Reshaping a nanobody against YqfC

The target is the sporulation protein YqfC from Clostridium, or possibly one domain of it: MSRLERNKESKLEKLDIPKDIVLSFPKIEIIGRNEIRIENHKGIIIFDKQEIKLKTKVGVLKILGDNFNLLFMGGETLIIEGDLKSLEYEGGK

The starting binder is a nanobody, numbered sequentially along its chain, as is the target: QVQLQESGGGLVQAGGSLRLSCKASGITLSVYLTTWYRQAPGKERELVALIQPSGSTRTVDSVKGRFTISRDNVQNTVYLEMNNLKPEDTAVYYCNALNHEIGADYWGQGTQVTVSS

Computed backbone of the complex, before any changes:
Amino acid sequence: MSRLERNKESKLEKLDIPKDIVLSFPKIEIIGRNEIRIENHKGIIIFDKQEIKLKTKVGVLKILGDNFNLLFMGGETLIIEGDLKSLEYEGGK
Amino acid sequence: QVQLQESGGGLVQAGGSLRLSCKASGITLSVYLTTWYRQAPGKERELVALIQPSGSTRTVDSVKGRFTISRDNVQNTVYLEMNNLKPEDTAVYYCNALNHEIGADYWGQGTQVTVSS
């Protein structure tokens, strides 16, 4: 385990946050502007050509763009292709 | 009481066709995101196709051109038309109806599709 990984784990313990809760957060990878990979989502709310909304443990993730297609969804993994414009968590005040 | 009842599964030879039905009672599917999922033994459940309240549809790449999702609002039924079936399509197929705005998330019991070579 690297020093960075040990330091991260120690910091989480100070904040009284179980490590398994942090590891269950959505992980979003954007490749270029055309492919989006999401781990640990909690399901699709909307999937249209210009708008995707996903449930996550930390809120509803809204993805805006064009020509969205669903390449794969299984388990907690979602792979999307399309022309990405923006990502945001809905309901920010 | 809300119920989703899948039907239309069965045993079919490779290259064959089936049409699955998801008939709803207690809710109106036209205001729900309706999704077909499938799960093969020992595998994670995966999405196959979805239809939005607007009627907009999406299918995953592995079944694109072979499977078509549609909705009949009079019969309150969502269909999955499956053509050119392959052994890898063998799974239990589940219907899901979701409306996030009211916190509704319903599942059917599933229908078995078996494609023999």

Every structure and every effect on binding described here comes from computation, not from experiment.

What does L33→I do to the starting nanobody, our first parent sequence? This leucine in CDR1 rests against the target's I44 and I45.

Result: The mutant is predicted to bind worse, and it cannot be placed on the target with confidence. Isoleucine is just as greasy but branches closer to the backbone, so shape probably matters here.

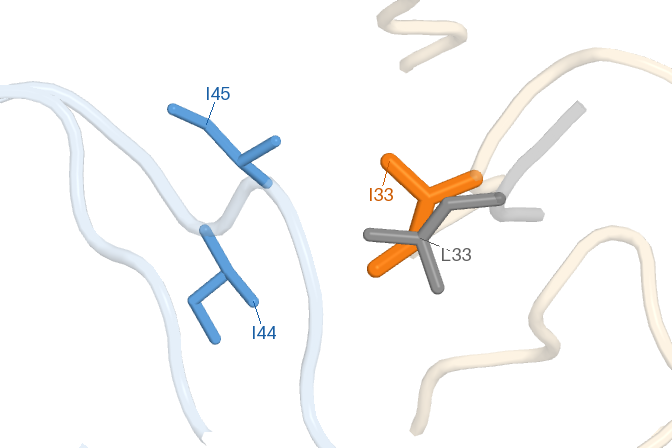
L33→I beside the target's I44 and I45, with the old side chain gray, the new one orange and target residues blue. Dashes in these pictures mark polar contacts in a single prediction; the discussion ignores those that don't recur across predictions.

What about L33→F + R58→K? The binder's R58, in CDR2, lies along target residues F47, D48 and K49, forming a salt bridge with D48 and a hydrogen bond to the backbone of F68.

Result: The modelled interface deteriorates, with no reliable pose. Lysine keeps the charge but not arginine's hydrogen-bonding geometry, and phenylalanine adds bulk. Either could be responsible.

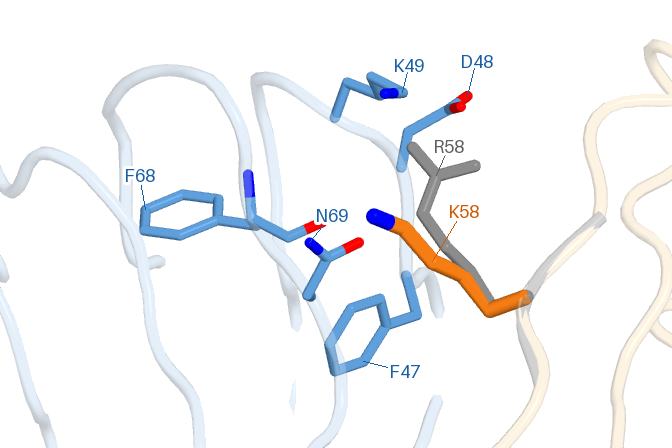
R58→K, overlaid on the parent's pose, near the target's F47, D48, K49, F68 and N69.

How does R58→N fare alone? It replaces the long, charged partner of the target's D48 with a short, neutral amide.

Result: It is predicted to bind far better and becomes the parent sequence. The salt bridge goes, but N58 lies against the target's F47, N69 and L70 and hydrogen-bonds to the backbone of both F68 and L70. The binder's D61 gains a backbone hydrogen bond with target L71, while its V60 reaches L71 and its Q52 meets F47. L33 lets go of target I45. An amide can both donate and accept hydrogen bonds, which likely suits this exposed strand edge and lets the chains settle closer.

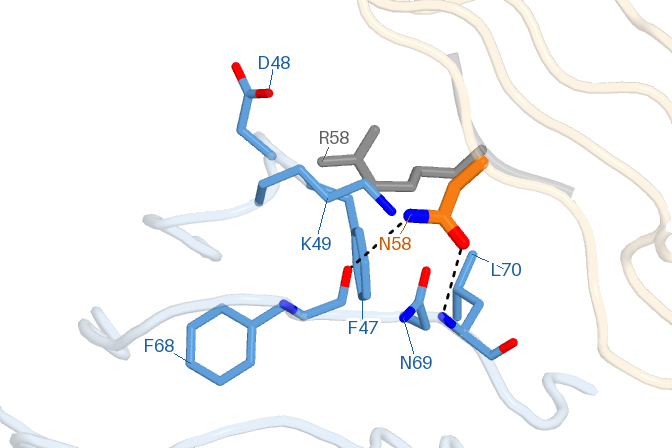
R58→N among the target's F47, D48, K49, F68, N69 and L70.

Is there room for N58→F + H100→Y? The binder's N58 holds the target backbone at F68 and L70, while H100, in CDR3, leans on target I45 and K55.

Result: This pair is expected to hurt badly, and no dependable pose emerges. Phenylalanine cannot make the amide's hydrogen bonds, a plausible cause, though the tyrosine may contribute.

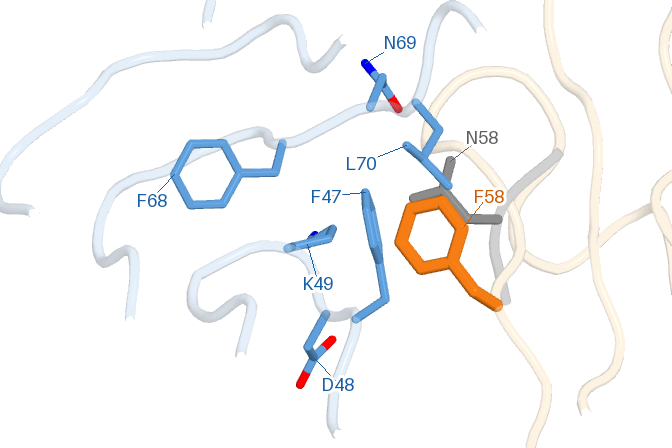
N58→F with the target's F47, D48, K49, F68, N69 and L70.

What happens with S54→H + N58→Q? The binder's S54, in CDR2, only grazes target D48, and N58 is the amide bonded to the target's backbone.

Result: The modelled interface improves, and both mutations enter the parent sequence. H54 hydrogen-bonds to D48. Q58 keeps the bonds to F68 and L70 and still touches F47 and L70, though no longer N69. The new bond to D48 may explain the gain, but the two mutations are not tested separately.

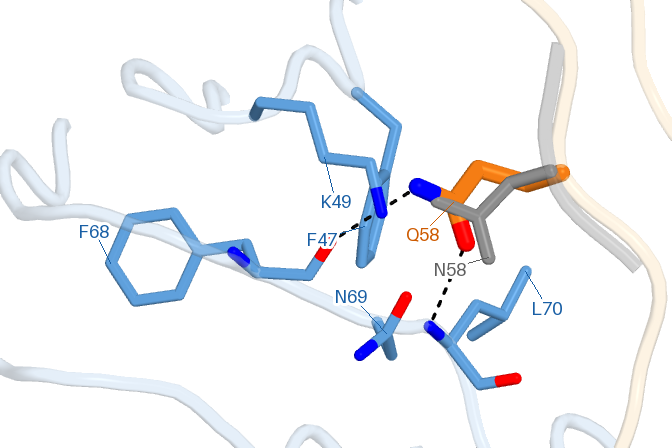
N58→Q alongside the target's F47, K49, F68, N69 and L70.

Does S56→G + L98→N make a difference? The binder's S56, in CDR2, hydrogen-bonds to target D48, and L98, in CDR3, brushes target I44 and I45.

Result: Predicted binding is about the same, so the parent sequence stays. G56 has no lasting contact, and N98 merely skims the target's I44 and K55. The binder's Q52 picks up a hydrogen bond to D48, perhaps making up for the serine.

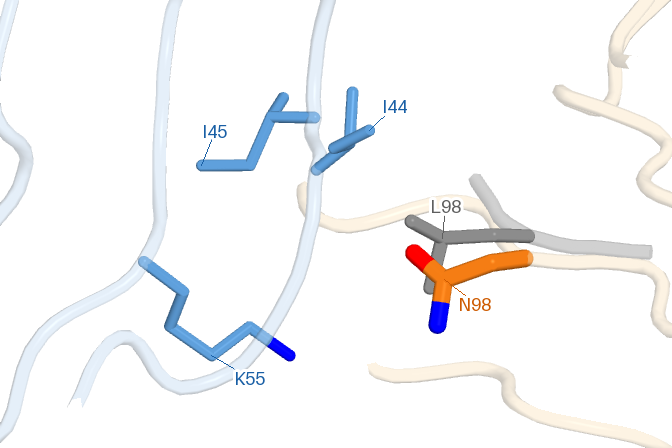
L98→N near the target's I44, I45 and K55.

How do two aromatics, Q52→F + L98→W, affect things? The binder's Q52, in CDR2, touches target F47 and hydrogen-bonds to its backbone, while L98 has only slight contact with I44 and I45.

Result: The mutant is predicted to bind much worse, and its placement is uncertain. One or both rigid rings may be too bulky for the space.

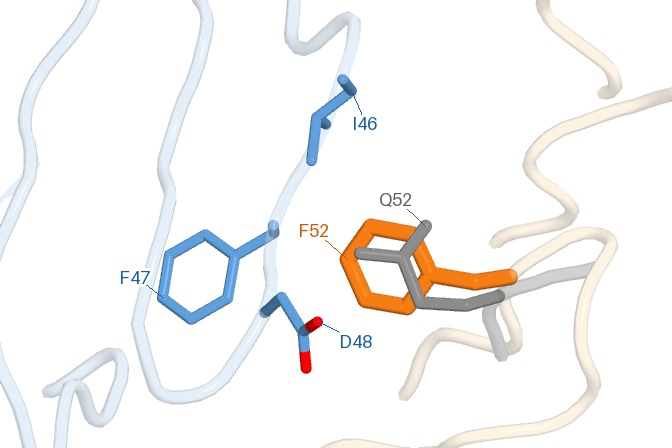
Q52→F next to the target's I46, F47 and D48.

And Q52→M + L98→Y? The same two binder residues change, one bonded to target F47 and the other at the fringe of I44 and I45.

Result: These mutations are expected to help, and the mutant becomes the parent sequence. M52 gives up the hydrogen bond but nestles against the target's I46 and F47, and Y98 makes firm contact with I45. Flexible methionine and flat tyrosine plausibly cover this hydrophobic strand better, though the credit cannot be divided.

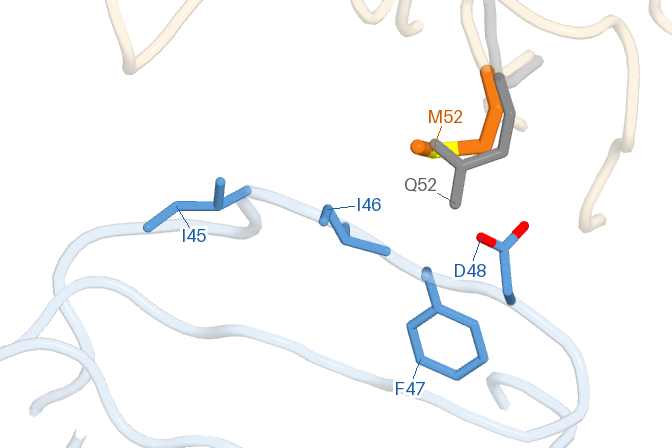
Q52→M beside the target's I45, I46, F47 and D48.

What comes of M52→F + H100→Y? In the current parent, M52 covers target I46 and F47, and H100 rests on I45.

Result: The modelled interface deteriorates sharply, leaving no trustworthy pose. Each mutation has already appeared in another unfavorable pair, so both are suspect and neither is isolated.

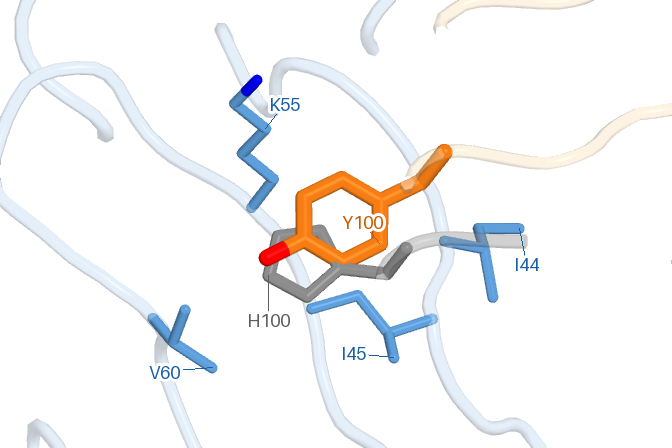
H100→Y with the target's I44, I45, K55 and V60.

What does L50→S do? This CDR2 leucine sits against the ring of the target's F47.

Result: Predicted binding is far worse, and the nanobody finds no convincing position. A small, polar serine probably leaves a gap where leucine shielded the ring from water.

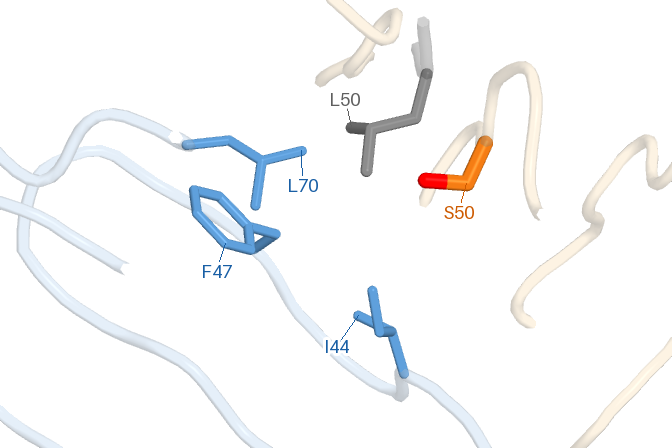
L50→S near the target's I44, F47 and L70.

What is the effect of H54→S + Y98→V? The binder's H54 hydrogen-bonds to target D48, and Y98 lies on target I45.

Result: The mutant is predicted to bind worse. Neither shorter side chain keeps a steady contact, which suggests that reach matters at one or both positions.

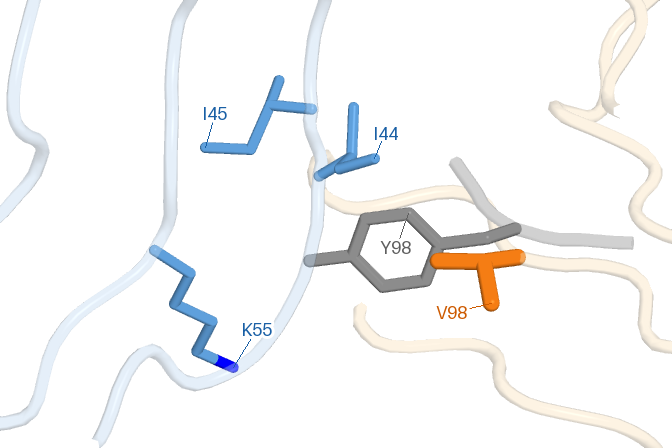
Y98→V by the target's I44, I45 and K55.

How about L50→I + Y98→R? Both binder residues make hydrophobic contacts, L50 with target F47 and Y98 with I45.

Result: The pair is expected to hurt a great deal. R98 forms a salt bridge with target D48 and a hydrogen bond to the backbone of F47, while I50 touches M73 instead of F47. Meanwhile the binder's Q58 loses its bond to target F68, and framework residues E44 and L47 lose contact with target G75 and L70, respectively. The new salt bridge apparently cannot repay a disturbed fit elsewhere.

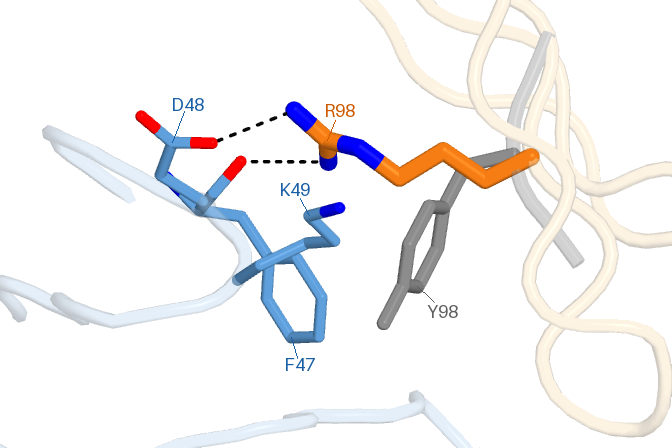
Y98→R with the target's F47, D48 and K49, the parent overlaid on the mutant's pose.

Does T59→I matter? This CDR2 threonine has only a glancing contact with the target's L70.

Result: The modelled interface is essentially unchanged, and the parent sequence is kept. I59 is just as marginal to L70, so its extra hydrophobic surface probably has little to cover.

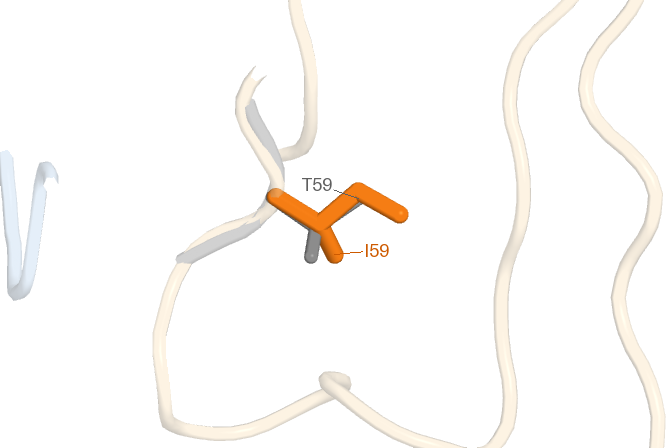
T59→I, with no target residue close enough to be drawn.

What if the mutation is L33→R? In this parent, the binder's L33 sits against target I44.

Result: The mutant is predicted to bind much worse, with no credible pose. A long, charged side chain is likely a poor neighbor for the nonpolar I44.

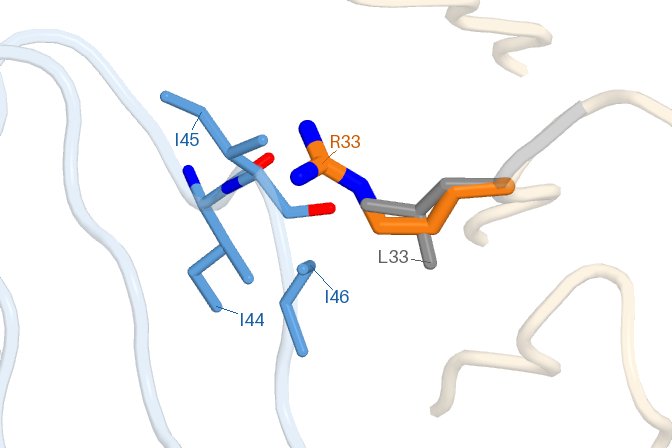
L33→R, overlaid on the parent's pose, near the target's I44, I45 and I46.

Where does L50→T + S56→R lead? The binder's L50 contacts target F47, and S56 hydrogen-bonds to D48.

Result: The modelled interface deteriorates severely, and the pose is unresolved. Arginine could in principle pair with D48, but there is no sign that it does. Serine's effect at position 50 makes threonine a reasonable suspect, without clearing the arginine.

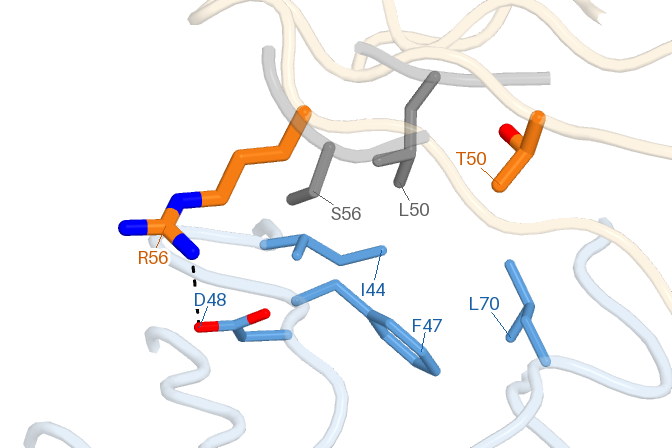
S56→R + L50→T around the target's I44, F47, D48 and L70.

What follows from L33→V + T59→D? The binder's L33 touches target I44, while T59 only just reaches L70.

Result: Predicted binding falls steeply, and no pose is well supported. Valine is shorter than leucine and branches like isoleucine, so it may fit poorly. Aspartate also brings a charge near a hydrophobic residue.

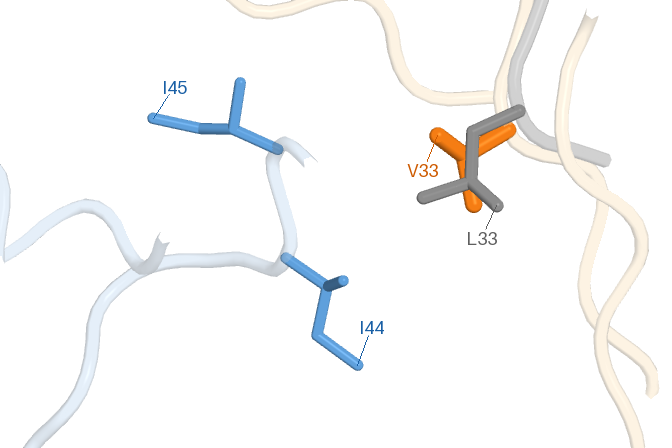
L33→V beside the target's I44 and I45.

How do L33→I + Y98→V behave together? These binder residues cover neighboring target isoleucines, L33 on I44 and Y98 on I45.

Result: The mutant is predicted to bind far worse and cannot be positioned reliably. Isoleucine was unfavorable alone, and valine probably weakens the hold on the same patch.

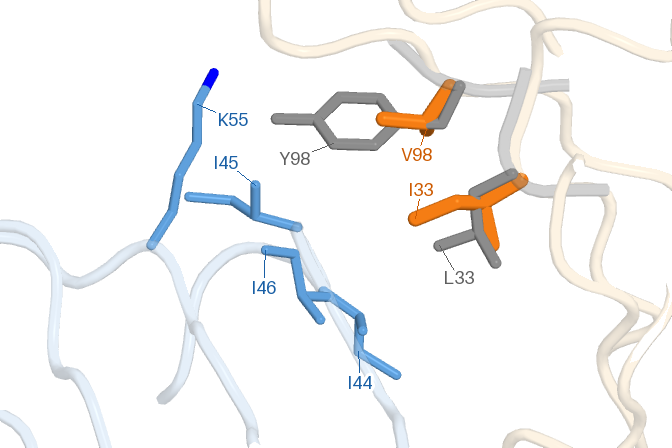
L33→I + Y98→V with the target's I44, I45, I46 and K55.

What does M52→W + H100→F bring? The binder's M52 spans target I46 and F47, and H100 contacts I45.

Result: These mutations are expected to hurt greatly. The nanobody adopts a different pose, with W52 retaining F47 but not I46, and F100 moving to the target's H41, K42 and G43. The larger rings may not fit the original arrangement.

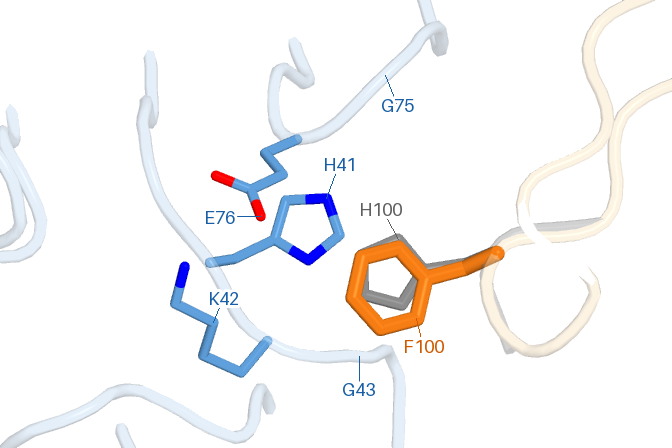
H100→F with the target's H41, K42, G43, G75 and E76, the parent overlaid on the mutant's pose.

What about Y98→Q + H100→Y? Both of these CDR3 residues rest on the target's I45.

Result: The modelled interface deteriorates markedly. Y100 contacts the target's I45, K55 and V60, but Q98 only brushes G43 and I44, and the binder's own V60 loses target L71. Wider contact at position 100 may come at the expense of the fit elsewhere, though the contacts do not fully explain so large a drop.

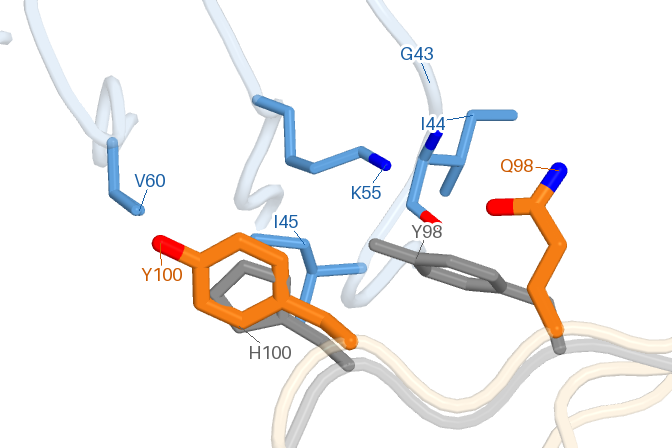
H100→Y + Y98→Q near the target's G43, I44, I45, K55 and V60.

The best design overall carries Q52→M + S54→H + R58→Q + L98→Y relative to the start. It has a confidently modelled interface and is predicted to bind far better than the original nanobody.

Its sequence is: QVQLQESGGGLVQAGGSLRLSCKASGITLSVYLTTWYRQAPGKERELVALIMPHGSTQTVDSVKGRFTISRDNVQNTVYLEMNNLKPEDTAVYYCNAYNHEIGADYWGQGTQVTVSS

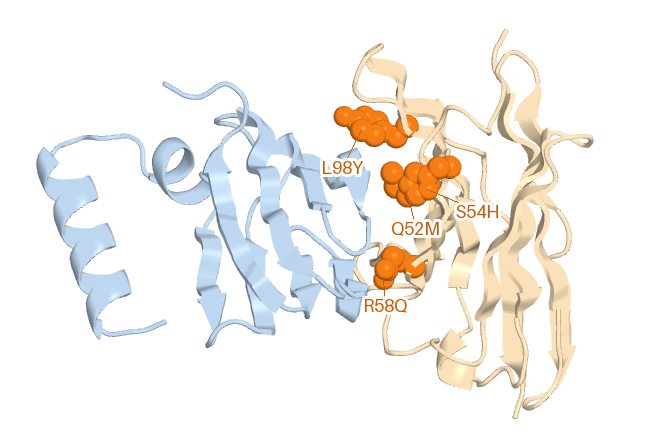
The whole final complex, with the target pale blue, the binder pale orange and the side chains that differ from the start as orange spheres.

The predictions favor a binder that follows the target's backbone from F68 to G75 and covers the hydrophobic stretch from I44 to F47. The nanobody's framework does much of the first job. Its R45, L47 and D61 make backbone hydrogen bonds with target G75, M73 and L71, respectively, while its Y37, L47 and V60 supply nonpolar contact along L70 to M73. These positions were never mutated, so their importance is inferred from contacts. At binder position 58, a neutral amide is favored, asparagine or glutamine, bonded to the backbone of target F68 and L70.

On the hydrophobic stretch, the predictions favor leucine at binder positions 33 and 50, facing target I44 and F47. Every mutant that replaced either did worse, even with isoleucine. Methionine at 52 and tyrosine at 98 are favored as a pair, covering target I45 to F47, with histidine retained at 100. Binder H54 and S56 offer hydrogen bonds to target D48, though the serine may be dispensable, and position 59 tolerates isoleucine.

The models argue against small polar residues at 50, a positive charge at 33, and phenylalanine, tyrosine or tryptophan where tried at 52, 58 and 100, although those rings were only tested in pairs of mutations. They also give no reason to chase a salt bridge with the target's D48 at the cost of backbone hydrogen bonds and a close hydrophobic fit.